Student: The target is a DUF1311 domain-containing protein from Vibrio.

Target sequence: MKTSLYLSLVLTSFSASSTPYLPSPEQMMFELTEEATCIAAANYLELERLEVHQRNFKTLVSEYFVPEETESNILDMTRQQYMHFIKRANKRYDKDILPSMLISAYTHRCEFMNGFEARKEFDSEPPTI

Starting minibinder: MSEFDKEFDEAFAKVDEKYDEIEEKVPKNSEELFVVEEVYLRIRTALFAAQMMLRMEEERRRR

All structures and binding effects here are computed predictions, not measurements.

In the binder, Tyr19 grazes target Arg88, while loop residue Asn29 touches target Tyr93 and Ile97 and hydrogen-bonds to Asp94. Would p.Tyr19Ile with p.Asn29Asp be preferred over the start?

Tutor: No; neither design is predicted to bind better. Ile19 stays peripheral, and Asp29 keeps target Ile97 but trades the hydrogen bonds for a like charge near Asp94. The contacts don't explain why this is tolerated.

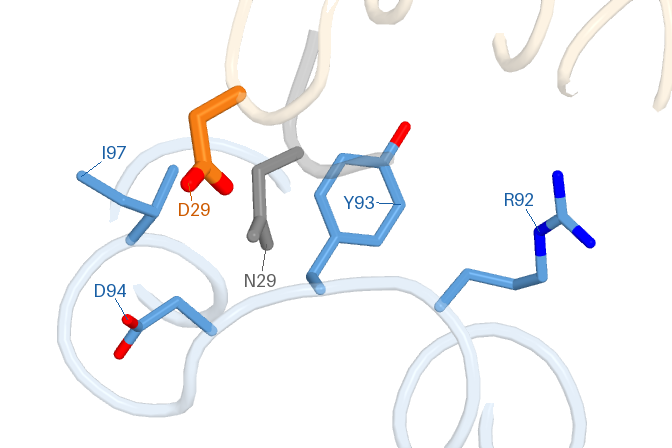
Binder p.Asn29Asp, old side chain gray and new orange, with target Arg92, Tyr93, Asp94 and Ile97 in blue. These views use one predicted model apiece and draw its polar contacts as dashes; the description keeps to bonds found in a majority of the models.

Student: On the binder's second helix, Ala49 touches target Met29, and Met53 touches target Pro25, Glu26 and Met29. What do p.Ala49Asn and p.Met53Glu do?

Tutor: Predicted binding holds steady. Asn49 adds a hydrogen bond to target Thr33, Glu53 keeps only target Glu26, and binder Arg42 loses its salt bridge to target Glu34. These changes may cancel.

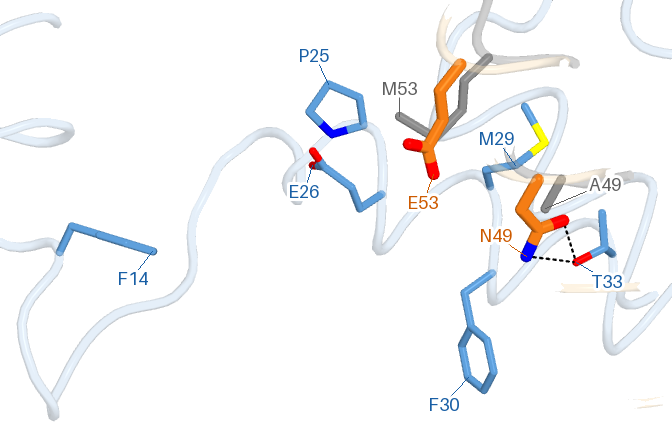
Binder p.Ala49Asn and p.Met53Glu with target Pro25, Glu26, Met29 and Thr33.

Student: On that helix, Phe34 rests against target Met101, Ser104 and Ala105. Is p.Phe34Lys a gain or a loss?

Tutor: A wash, by prediction. Lys34 retains target Met101 and a backbone hydrogen bond to Tyr93, which perhaps suffices here.

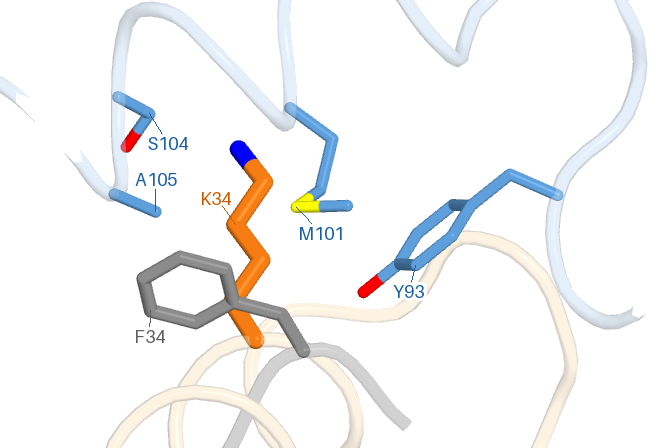
Binder p.Phe34Lys with target Tyr93, Met101, Ser104 and Ala105.

Student: The binder's loop residue Lys28 lies against target Arg92 and pairs with Asp94. Would p.Lys28Asp be preferred?

Tutor: Yes, it is predicted to bind far better and becomes the current lead. Asp28 forms a salt bridge with target Arg92, probably replacing repulsion with attraction. Binder Phe34 also gains packing with target Phe85, Tyr93 and Leu102, while leaving Ser104.

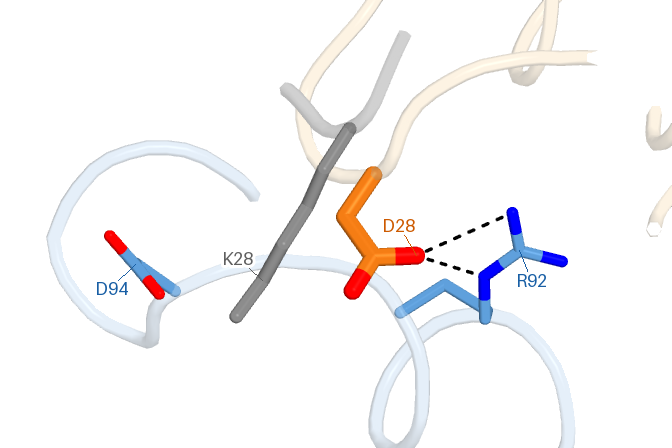
Binder p.Lys28Asp with target Arg92 and Asp94.

Student: Beside that bridge, binder Asn29 hydrogen-bonds to target Arg92 and Asp94. What do p.Asp28Trp and p.Asn29Asp do together?

Tutor: They greatly weaken predicted binding. Both new residues merely brush the target. Losing the bridge and hydrogen bonds likely loosens the loop, although binder Asp20 and Glu23 now pair with target Arg92.

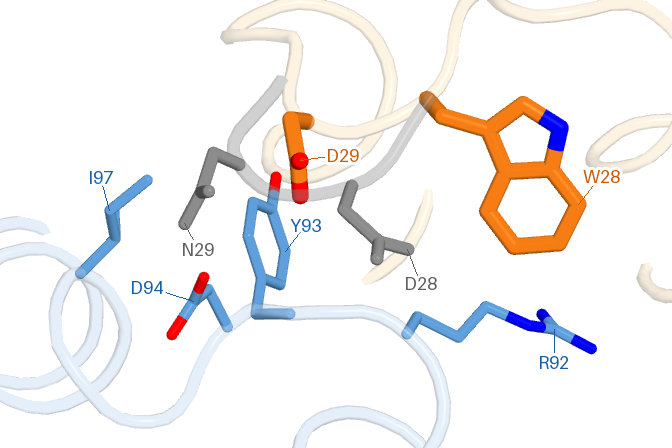
Binder p.Asp28Trp and p.Asn29Asp with target Arg92, Tyr93, Asp94 and Ile97.

Student: In the current lead, Phe34 nestles among target Phe85, Tyr93, Met101, Leu102 and Ala105. Is p.Phe34Leu a gain or a loss?

Tutor: A predicted loss. Leu34 keeps the backbone bond but packs against only target Met101 and Ala105. The ring's wider reach seems useful in this design.

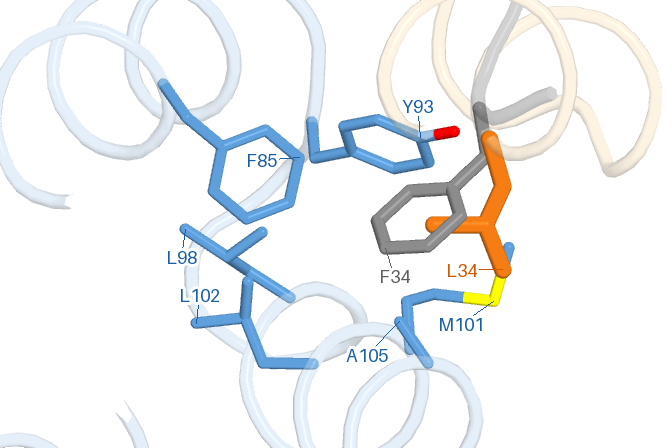
Binder p.Phe34Leu with target Phe85, Tyr93, Met101, Leu102 and Ala105.

Student: Would p.Asn29Asp alone, replacing the amide bonded to target Asp94, be preferred?

Tutor: No, the current lead is predicted to bind far better. Asp29 keeps its bonds to the target backbone but loses the one to Asp94's side chain, since aspartate lacks the amide's donor. Its earlier tolerance, alongside p.Tyr19Ile, might reflect binder Lys28 offsetting the extra charge.

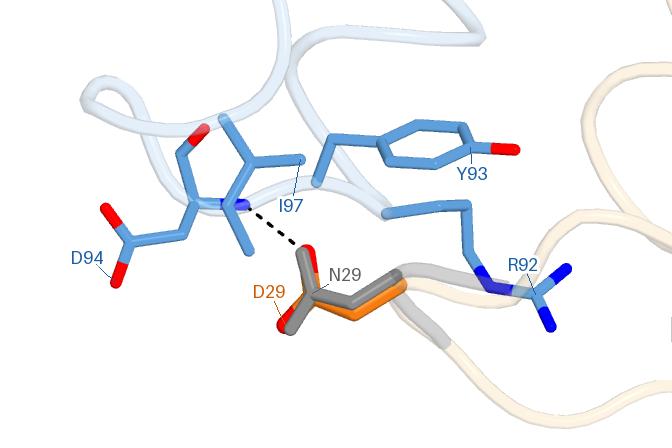
Binder p.Asn29Asp with target Arg92, Tyr93, Asp94 and Ile97.

Student: Thr45, midway along the binder's second helix, touches target Thr33. What does p.Thr45Tyr do?

Tutor: It sharply weakens computed binding. Tyr45 additionally reaches target Thr37, Thr78 and Gln81, hydrogen-bonding to Thr78's backbone. Those contacts don't explain the loss; the ring may be too bulky.

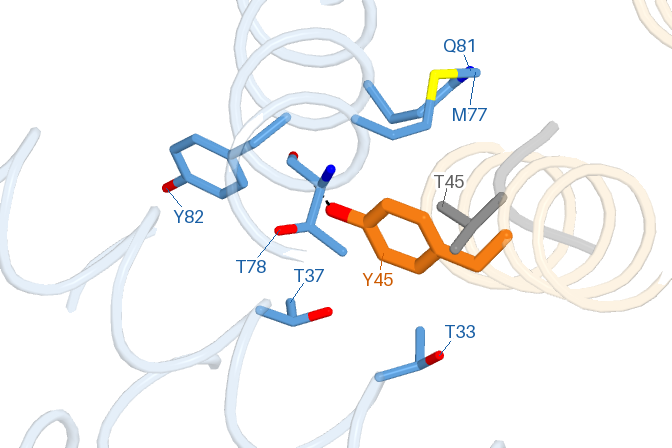
Binder p.Thr45Tyr with target Thr33, Thr37, Thr78 and Gln81.

Student: Binder Asn29 holds target Arg92 and Asp94, while binder Arg44 hydrogen-bonds to target Gln81 and touches His84. Is p.Asn29Tyr with p.Arg44Thr a gain or a loss?

Tutor: A large predicted loss. The binder cannot be placed reliably, so its new contacts are unknown. Either mutation could remove important hydrogen bonds.

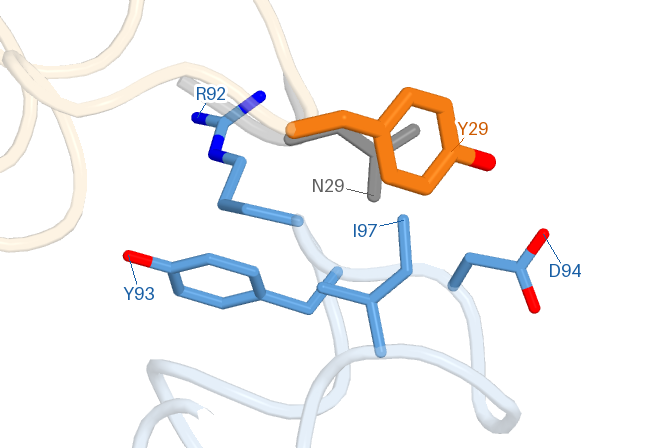
Binder p.Asn29Tyr with target Arg92, Tyr93, Asp94 and Ile97.

Student: Val26, in the binder's loop, bonds to target Arg92 through its backbone. Would p.Val26Asp be preferred?

Tutor: No, modelled binding is far worse. That bond survives, but binder Asp28 and Asn29 lose their links to Arg92. The added acid may rearrange the loop.

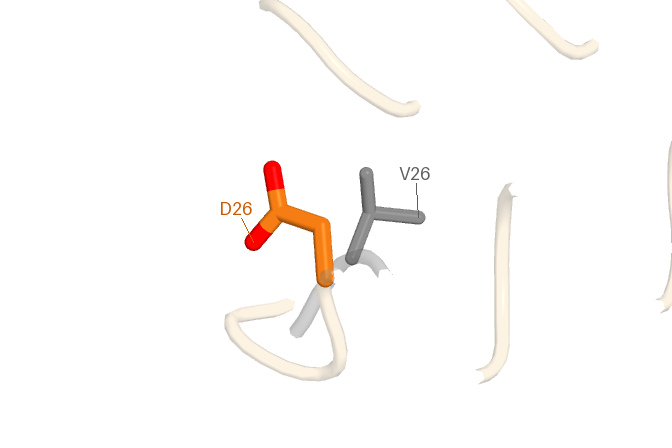
Binder p.Val26Asp, with no target residue near enough to draw.

Student: Next door, binder Pro27 only skims target Arg92. What does p.Pro27Leu do?

Tutor: It greatly weakens predicted binding, and no dependable complex emerges. Proline restricts the backbone, so it plausibly holds the loop in shape.

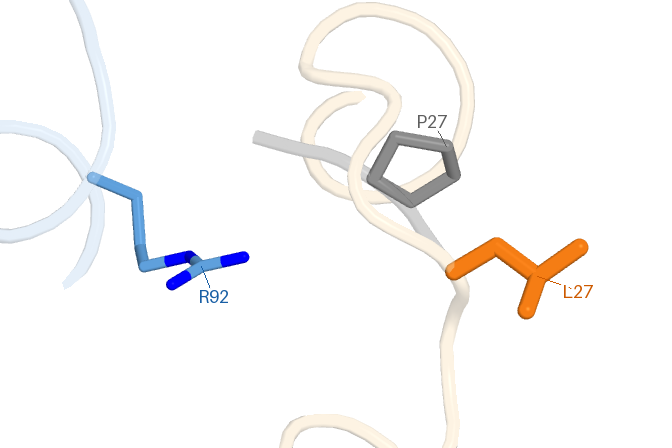
Binder p.Pro27Leu with target Arg92.

Student: Binder Phe34 occupies the patch around target Met101, and binder Glu37 touches target Phe85 and pairs with Arg88. Is p.Phe34Lys with p.Glu37Ser a gain or a loss?

Tutor: A predicted gain, and both enter the current lead. Lys34 lies along target Met101 and Ala105 and hydrogen-bonds to Ser104; Ser37 keeps target Phe85 without the salt bridge. Lysine's greasy stem and polar tip may suit this patch, but it is neutral alone in the starting design, so neither mutation gets sole credit.

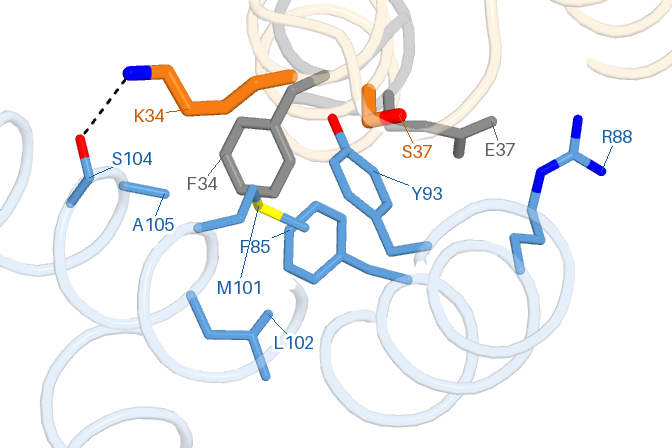
Binder p.Phe34Lys and p.Glu37Ser with target Phe85, Arg88, Met101, Ser104 and Ala105.

Student: Glu23, on the binder's first helix, pairs with target Arg88, and binder Asn29 still bonds to target Arg92 and Asp94. Would p.Glu23Lys with p.Asn29Gly be preferred?

Tutor: No, the current lead is expected to bind far better. The variant has no trustworthy placement. Positive charge near the target's arginines, a floppier loop lacking its amide, or both could be responsible.

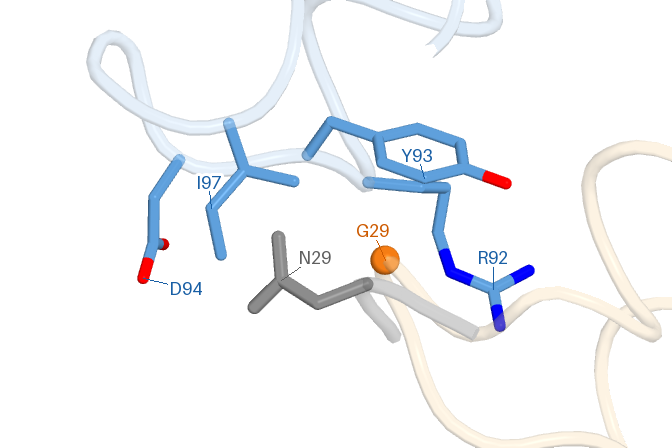
Binder p.Asn29Gly, overlaid on the earlier design's pose, with target Arg92, Tyr93, Asp94 and Ile97.

Student: Phe48, on the binder's second helix, leans on target Met77 and Gln81. What does p.Phe48Ala do?

Tutor: It strengthens predicted binding and is carried forward. Ala48 touches both residues still. Binder Glu38 gains a hydrogen bond to target His108, and binder Arg44 replaces binder Tyr40 in bonding to target His84. Less bulk may let the helix settle better.

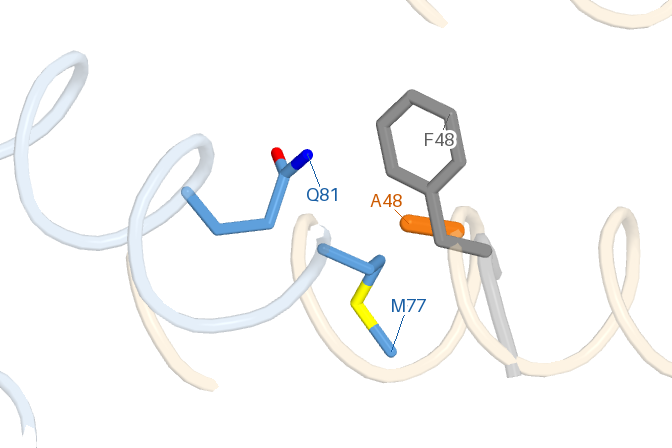
Binder p.Phe48Ala with target Met77 and Gln81.

Student: Binder Lys34 contacts target Met101, Ser104 and Ala105. Is p.Lys34Leu a gain or a loss?

Tutor: Seemingly neither in the predictions, so lysine stays. Leu34 keeps the packing without the bond to target Ser104, suggesting that bond is dispensable. Binder Glu38 switches from target His108 to Arg109.

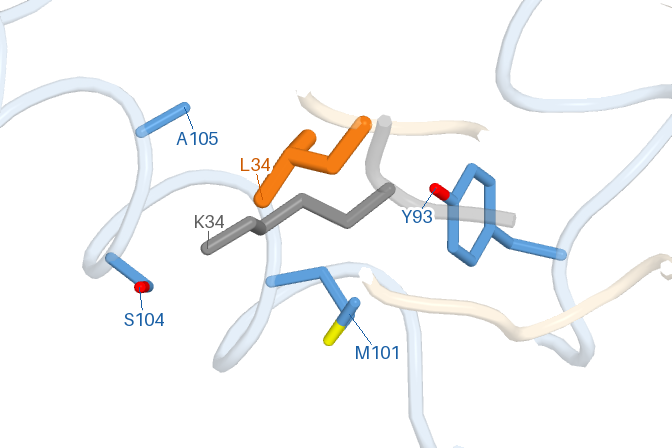
Binder p.Lys34Leu with target Tyr93, Met101, Ser104 and Ala105.

Student: Binder Asp28 pairs with target Arg92. Would p.Asp28Glu be preferred?

Tutor: No; predicted binding is about equal, so aspartate stays. Glu28 preserves the salt bridge, suggesting that charge matters more than length.

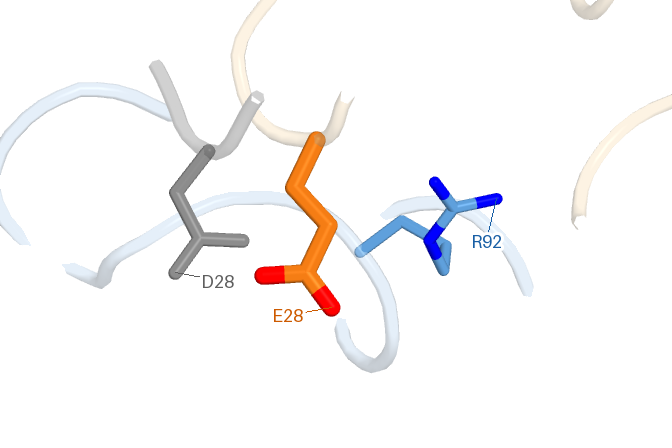
Binder p.Asp28Glu with target Arg92.

Student: Which design ranks best overall?

Tutor: The one carrying p.Lys28Asp, p.Phe34Lys, p.Glu37Ser and p.Phe48Ala, predicted to bind far better than the start.

Its sequence: MSEFDKEFDEAFAKVDEKYDEIEEKVPDNSEELKVVSEVYLRIRTALAAAQMMLRMEEERRRR

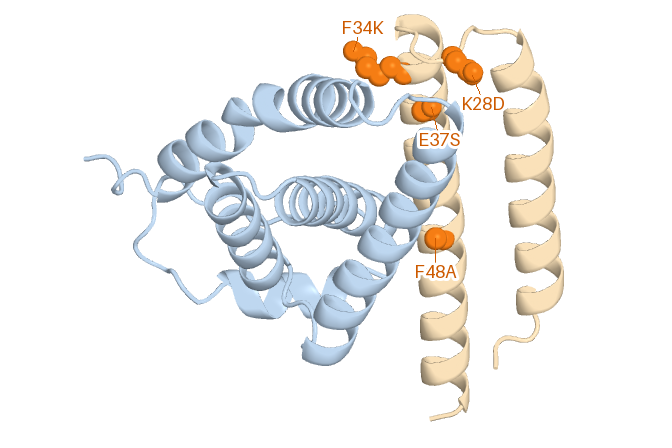
The final complex, target pale blue and binder pale orange, with side chains that differ from the start as orange spheres.

Student: What does this target want from a binder?

Tutor: The predictions favor a binder loop fitted to target Arg92, Tyr93 and Asp94: valine at 26, proline at 27, an acid at 28 and asparagine at 29. Nearby, binder Asp20 and Glu23 pair with target Arg88.

Along the binder's second helix, they favor lysine or leucine at 34 alongside serine at 37, and small side chains at 45 and 48. Binder Leu41, Met52 and Met53 supply hydrophobic packing, while binder Arg44 bonds to target Gln81 and His84.

They disfavor extra acids at binder positions 26 or 29 beside Asp28, leucine in place of the loop's proline, and aromatic bulk at 45 or 48.